# Side-chain changes in a nanobody against acylphosphatase

The acylphosphatase surface covered by this nanobody consists of two helical stretches and the N-terminal tail. It mixes arginines and aspartates with nonpolar patches of leucine, alanine and methionine. All structures and outcomes here were computed, and none has been confirmed by experiment.

Target: MAEQPLARLHGIVSGRVQGVGFRMFVRARARSLGLSGWVRNQEDGRSVELVAEGPRDRLDRLRALCAMGPPGALVDDVEWEWQEPTRALMSFEIRR

Starting nanobody: EVQLLESGGGLVQPGGSLRLSCAASGRTSSIDAMAWFRQAPGKERELVSEIFRNGKTYYADSVKGRFTISRDNSKNTLYLQMNSLKPEDTAVYYCNALRLGEDGFDDYWGQGTLVTVSS

Folding the sequences together gives this model.
């Protein structure tokens, strides 16, 4: 199967997604998928923001995993935007 | 080491239904998720729906309410029930299986089955 083109995905995941291991879950899955980017809690106490770059089909997988979330999470809403890749991200990290 | 074989594609009129099947064989015990992707002419391949080992499901917004993913673990078979089909659903549909590791992943793809929605 041919590798998909490089893309960038920006997302906001809202619900019971802070304090439930969500950022650790996203980092682990993104790293397994070979994606670069970052994830952070938003100041609203209710949402998590992430950016990921890599092959488009792997980004779709990350999106689906985020909608599922780890045990204890309850995802109420997700907002996604495809963006032009920066090619500047080296690994996948949790940010402040 | 995982083989996937899709079936059930065909020509259907708008508003119609189809059920896709994907038989999995080989080393299936470590699969973390199974999914349907599709690729329409001139477009990038996109995830349609996914079912995870724990039974949770995911649907792309464009198919929510019309498509249902399911799995029969006794037959190692993944299904996609597609209702209220639209011309925009015309694509080759691919079955996919995903195994996630700590340091990487493997995914496995079927050959695809063509769905054409046209009057």
């Amino acid at each position: 199967m041919a590798e998909q083109p490089l893309a960038r995905l920006h997302g906001i995941v809202s619900g019971r997604v802070q304090g439930v291991g969500f950022r650790m879950f996203v980092r682990a899955r993104a790293r397994s998928l070979g994606l670069s980017g970052w994830v952070r809690n938003q100041e609203d106490g209710r949402s998590v923001e992430l950016v990921a770059e890599g092959p488009r089909d792997r980004l779709d997988r990350l999106r689906a995993l985020c909608a599922m979330g780890p045990p204890g999470a309850l995802v109420d809403d997700v907002e996604w935007e495809w963006q032009e890749p920066t090619r500047a991200l080296m690994s996948f990290e949790i940010r402040r | 080491e995982v083989q996937l074989l899709e079936s059930g594609g065909g020509l259907v009129q708008p508003g119609g239904s189809l059920r896709l099947s994907c038989a999995a064989s080989g080393r299936t015990s470590s699969i973390d998720a199974m999914a349907w992707f599709r690729q329409a002419p001139g477009k990038e391949r996109e995830l349609v729906s996914e079912i995870f080992r724990n039974g949770k499901t995911y649907y792309a917004d464009s198919v929510k309410g019309r498509f249902t993913i399911s799995r029969d673990n006794s037959k190692n078979t993944l299904y996609l029930q597609m209702n209220s089909l639209k011309p925009e659903d015309t694509a080759v549909y691919y079955c996919n299986a995903l195994r996630l590791g700590e340091d990487g992943f493997d995914d496995y793809w079927g050959q695809g089955t063509l769905v054409t929605v046209s009057s």

Numbering runs sequentially along each chain, without an antibody numbering scheme. Mutations are always in the nanobody, and each step was compared with the baseline, the best design up to that point.

## Step 1: E50P+Y58S+L98Q

In CDR2, E50 formed a salt bridge with target R61 and Y58 lay against target A64 and A67, while L98 in CDR3 leaned on R61. Predicted affinity decreased sharply, and the baseline was kept. The variant could not be placed reliably. Losing a charge pair and nonpolar contacts together probably cost too much, though no single mutation can be blamed.

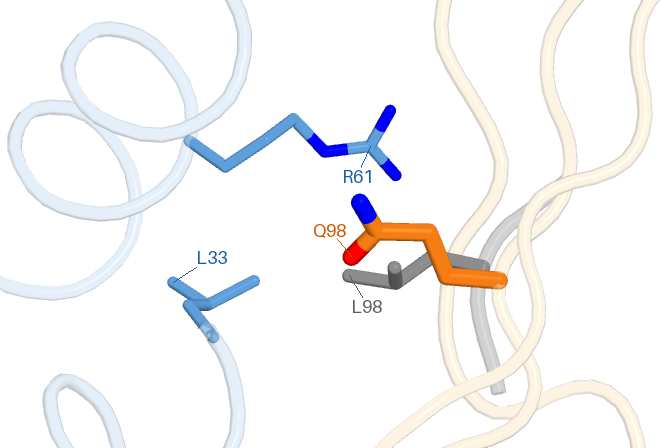
L98Q near target L33 and R61, overlaid on the earlier pose, with the old side chain gray, the new one orange and target residues blue. The close-ups each come from a single predicted structure, whose polar contacts are dashed; only those that persist from model to model count as bonds in the text.

## Step 2: F105Y

The CDR3 ring of F105 rested against target L33 and R58. The tyrosine variant ranked far lower and was dropped. Its binding position was uncertain. Tyrosine adds only a hydroxyl, so the ring tip may lack room or a partner for a polar group.

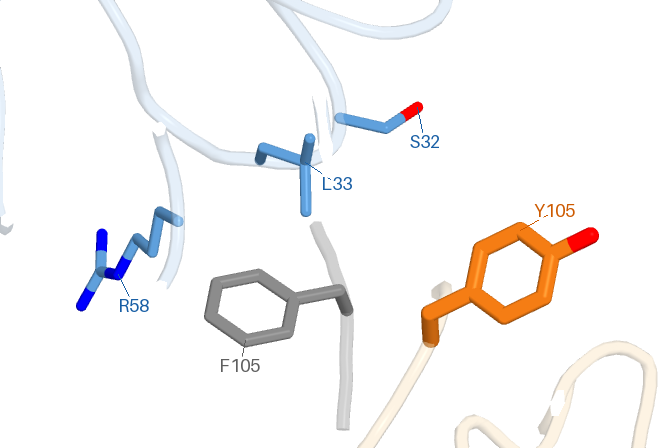
F105Y overlaid on the earlier pose, with target S32, L33 and R58.

## Step 3: L98R

L98 offered a nonpolar surface to target R61. With arginine there, predicted binding was weaker, so leucine stayed. R98 still touched R61 but brought a second positive charge beside it, a likely penalty. Nanobody D107 gained a salt bridge to R61 and R45 a backbone hydrogen bond to target Q4, while F37 lost target D57 and E44 lost target R56.

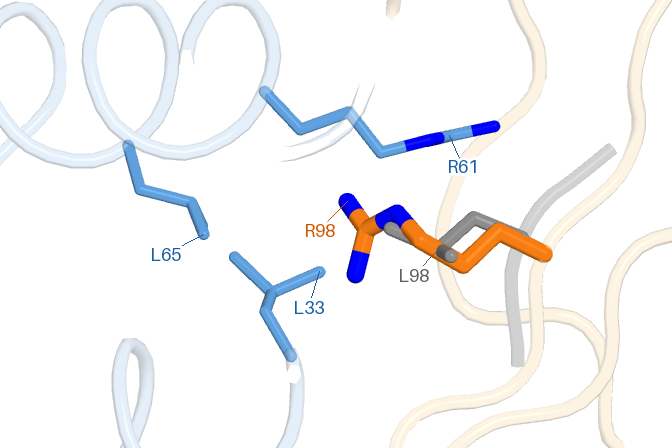
L98R with target L33, R61 and L65.

## Step 4: N54W+L98D+D107H

N54 in CDR2 grazed target M68, L98 contacted target R61, and D107 in CDR3 sat near the similarly charged target D57. The combination was expected to reduce affinity greatly and was discarded. No dependable complex emerged. Aspartate might seem a natural partner for R61, but it gives up leucine's nonpolar surface, and its effect cannot be separated from the others.

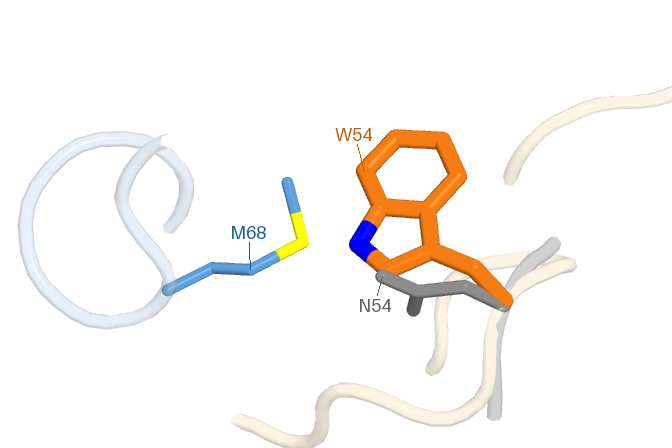
N54W overlaid on the earlier pose, beside target M68.

## Step 5: A35L+K56G+E102A

A35 in CDR1 and E102 in CDR3 made only glancing contact with target R61 and S32, respectively, while K56 in CDR2 lay along target M68. This design was predicted to bind much worse, leaving the baseline unchanged. Its placement was unresolved. Leucine may have crowded the space near R61, and glycine left no side chain to cover M68.

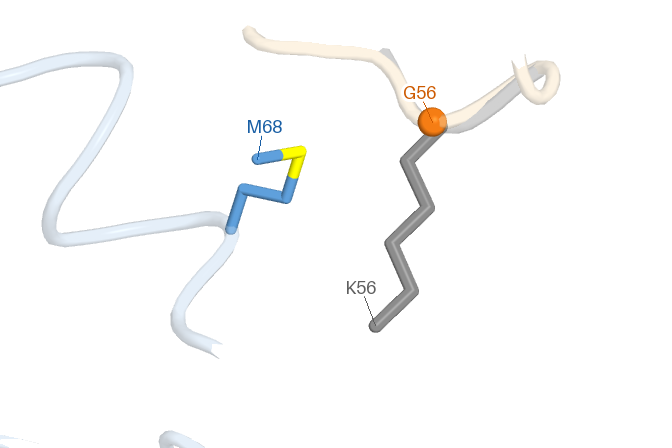
K56G overlaid on the earlier pose, beside target M68.

## Step 6: L100E+G101R+G104E

Within CDR3, L100 touched target L33, G101 made a backbone hydrogen bond to target S32, and G104 brushed S32. The variant ranked far below the baseline and was set aside. It had no trustworthy binding geometry. Placing a charge against L33 and replacing flexible loop glycines were both plausible costs.

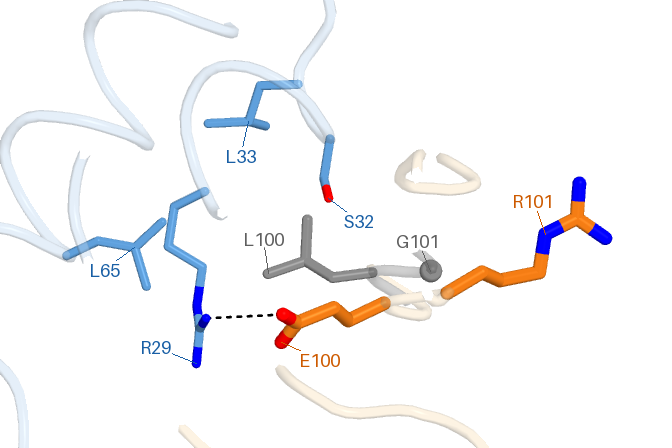
L100E and G101R with target R29, S32, L33 and L65.

## Step 7: L100I

This mutation swapped L100, which contacted target L33, for its isomer. Predicted affinity fell steeply, and the mutation was not kept. The complex could not be modelled with confidence. Because the side chains are similarly hydrophobic, shape probably mattered: isoleucine branches next to the backbone and may fit this loop poorly.

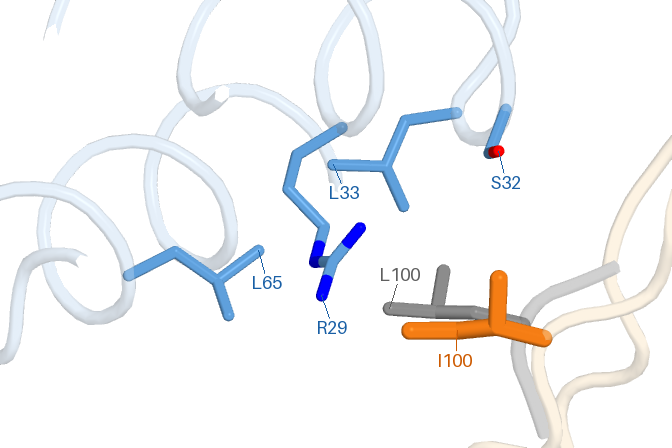
L100I overlaid on the earlier pose, with target R29, S32, L33 and L65.

## Step 8: E50W+F52Y+N54F

In CDR2, E50 paired with target R61, F52 covered target A64, L65 and M68, and N54 skimmed M68. Predicted binding was much weaker, so the baseline stood.

The nanobody settled in a different position. W50 met A64, Y52 hydrogen-bonded to the A64 backbone and kept M68, and F54 found no lasting contact. Nanobody L98 reached L65 and D107 paired with R61, but F37 lost target D57 and R61, and E44 lost target R56. The new contacts apparently could not replace the E50 salt bridge and the original framework fit.

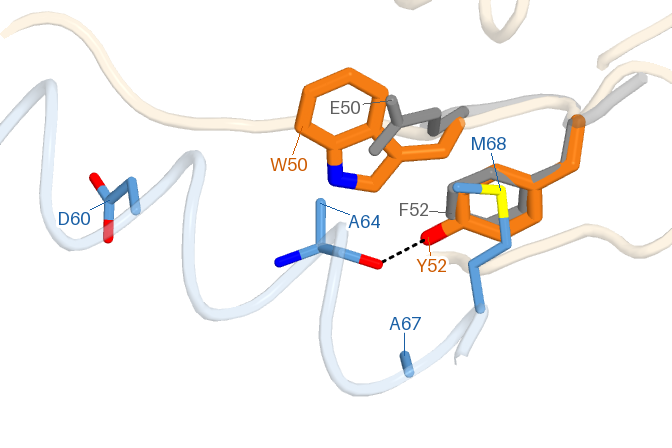
F52Y and E50W with target D60, A64, A67 and M68, the old binder overlaid on the new pose.

## Step 9: G104P

G104 lay at the edge of the interface, just reaching target S32. Proline was expected to reduce affinity substantially and was rejected. P104 had no persistent contact with the target. So small a contact change does not explain the result, but proline's rigid backbone may have distorted CDR3.

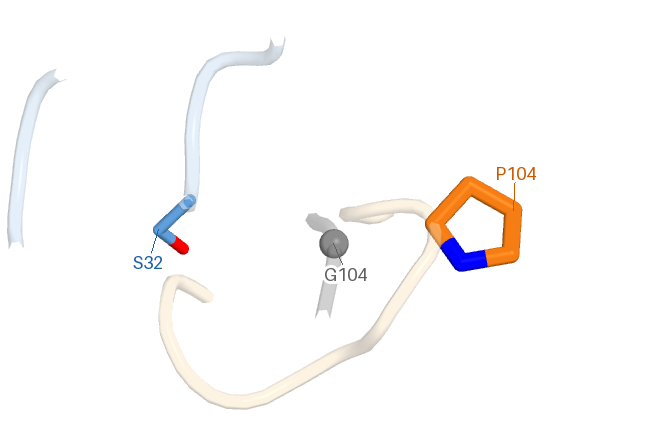
G104P beside target S32.

## Step 10: L100F

Here the leucine against target L33 became an aromatic residue. Predicted affinity increased, and L100F entered the baseline.

F100 kept L33 and extended to target R29 and S32. A broad, flat ring probably covered this helical patch more fully than either leucine or isoleucine. The gain came even though nanobody G101 lost its hydrogen bond to S32, E44 lost target R56, and R45 no longer lay against target Q4.

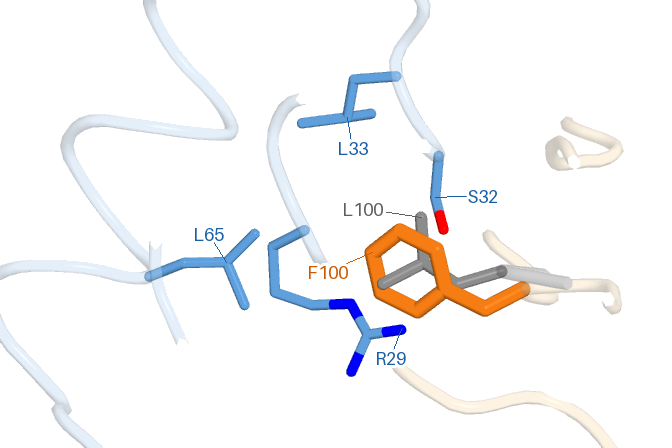
L100F with target R29, S32, L33 and L65.

## Step 11: N96Y

N96, at the base of CDR3, hydrogen-bonded to target R61. The variant was predicted to bind far worse than the L100F baseline and went no further. No reliable arrangement was found. Tyrosine probably both broke the hydrogen bond and crowded the nanobody residues gathered around R61.

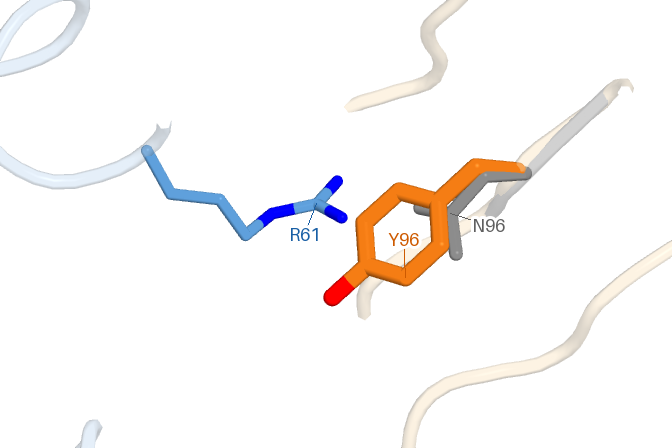
N96Y overlaid on the earlier pose, beside target R61.

## Step 12: F105Y

F105, still against target L33 and R58, was changed to tyrosine again, now alongside F100. The design ranked much lower, and phenylalanine was retained. Placement was again uncertain. The same result in both backgrounds supported the inference that this site accommodates a ring hydroxyl poorly.

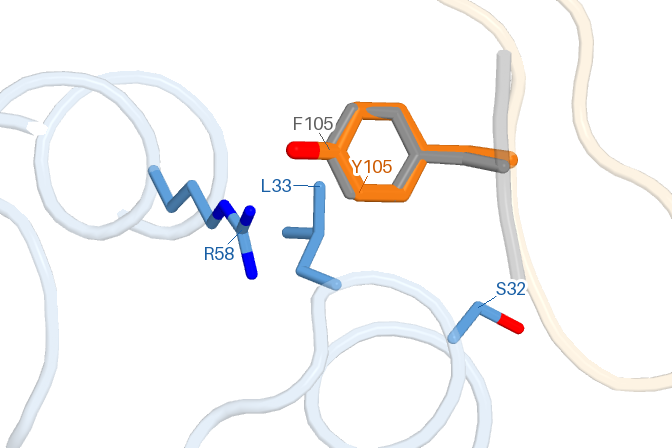
F105Y with target S32, L33 and R58.

## Step 13: Y58E+L98V+F105T

Y58 covered target A64 and A67, L98 met target R61, and F105 lay on target L33 and R58. A large decrease in predicted affinity ruled this combination out. It yielded no credible complex. All three replacements offered less nonpolar surface, which may have loosened the grip on both helices.

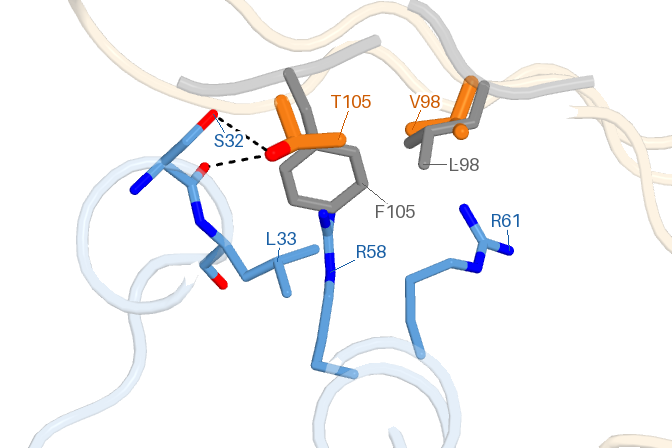
F105T and L98V with target S32, L33, R58 and R61.

## Step 14: K56F+E102V+G104T

K56 lay along target M68, E102 had no consistent target contact, and G104 only brushed target S32. Together these mutations were expected to enhance affinity, and all three were carried forward.

F56 contacted target A67 as well as M68, a nonpolar patch that should suit a ring better than a charged lysine. V102 stayed clear of the target and T104 remained marginal at S32. Nanobody R45 regained target Q4, and G101 recovered its hydrogen bond to S32. K56F gave the most visible explanation, but it was never tested alone.

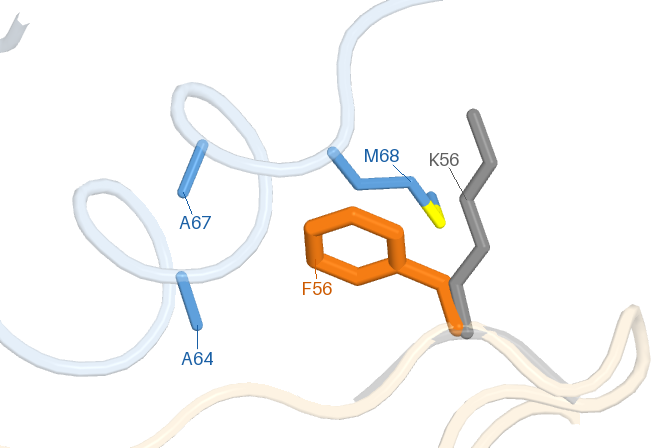
K56F with target A64, A67 and M68.

## Step 15: F52W+G101I+F105I

F52 spanned target A64, L65 and M68, G101 bonded through its backbone to target S32, and F105 met target L33 and R58. Predicted binding was far weaker than for the updated baseline, which was retained.

W52 kept L65 and M68 but lost A64. I101 preserved the backbone bond, I105 touched S32, L33 and R58, and nanobody E44 gained a hydrogen bond to target Q4. These modest changes do not account for so large a drop, though poorer fit or loop strain might.

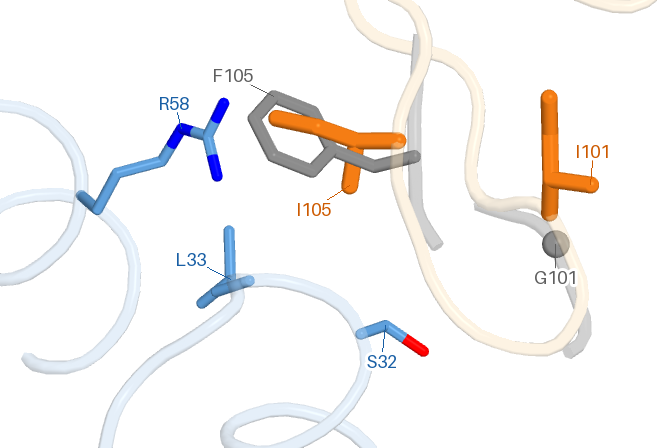
F105I and G101I with target S32, L33 and R58.

## Step 16: F52G+L98T+F100M

F52 covered target A64, L65 and M68, and L98 contacted target R61. F100 by now reached L65 in addition to target R29, S32 and L33. The variant ranked far lower and was abandoned. Its position on the target was unclear. Removing both rings and shortening L98 probably stripped away much of the nonpolar interface.

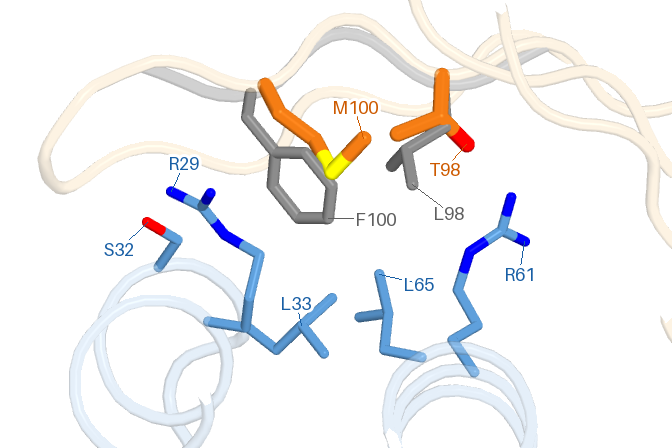
F100M and L98T overlaid on the earlier pose, with target R29, S32, L33, R61 and L65.

## Step 17: N54F+T104L+F105T

N54 and T104 lightly touched target M68 and S32, respectively, while F105 rested on target L33 and R58. Predicted affinity decreased, so the baseline held.

F54 made no stable contact and L104 remained peripheral. T105 kept L33 and hydrogen-bonded to S32, including its backbone, but no longer met R58, which paired with nanobody D107. F100 and G101 both lost their S32 contacts. The new polar bonds may have only partly offset these losses and the missing ring.

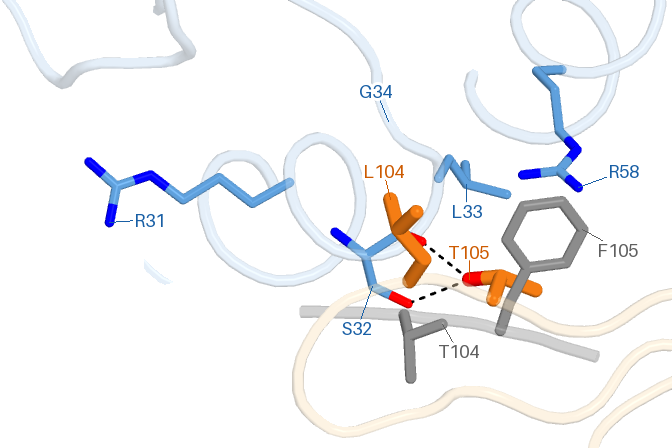
F105T and T104L with target R31, S32, L33, G34 and R58.

## Step 18: Y58M

The ring of Y58 lay across target A64 and A67. With methionine, the nanobody was predicted to bind much worse, and tyrosine stayed. M58 kept A64 but lost A67. A slender, flexible chain probably could not cover the flat surface that these alanines present.

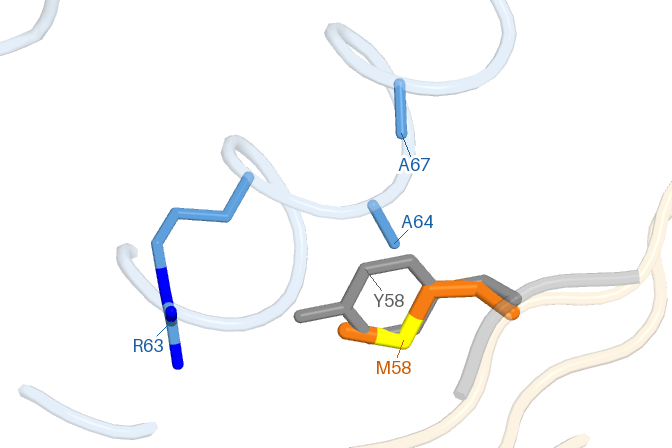
Y58M with target R63, A64 and A67.

## The final design: K56F+L100F+E102V+G104T

The best design was the baseline established in step 14. It ranked far higher than the starting nanobody, and its interface was predicted with confidence.

Final nanobody: EVQLLESGGGLVQPGGSLRLSCAASGRTSSIDAMAWFRQAPGKERELVSEIFRNGFTYYADSVKGRFTISRDNSKNTLYLQMNSLKPEDTAVYYCNALRFGVDTFDDYWGQGTLVTVSS

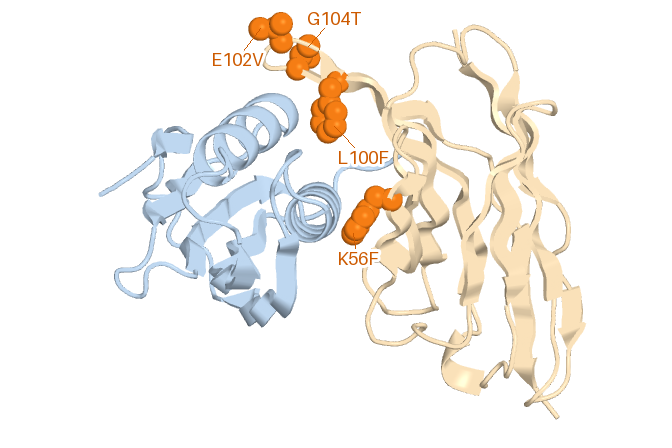
The final complex, with the target pale blue, the nanobody pale orange and side chains that differ from the start as orange spheres.

## What the predictions favor on this target

The predictions favored aromatic cover on two patches. Around target L33, nanobody F100 also reached R29, S32 and L65, while F105 reached R58. Phenylalanine at 100 was the only gain isolated by a single mutation. On target A64, L65, A67 and M68, the favored set was F52, F56 and Y58, although support for F56 came from a combined step.

Between the patches, target R61 was best served by an acid at nanobody position 50, a small hydrogen-bonding side chain at 96 and leucine at 98. The framework also contributed: R45 paired with target D57 and contacted the N-terminal tail, F37 met D57 and R61, L47 met D60, and Y94 and W109 met M1. Those framework residues were never mutated, so their importance is inferred from contacts alone.

Single mutations argued against a positive charge at 98, bulky tyrosine at 96, isoleucine at 100, proline at 104, a ring hydroxyl at 105 and methionine at 58. Overall, the predictions favored extending nonpolar contact at the edges of the interface while preserving the polar partners of R61.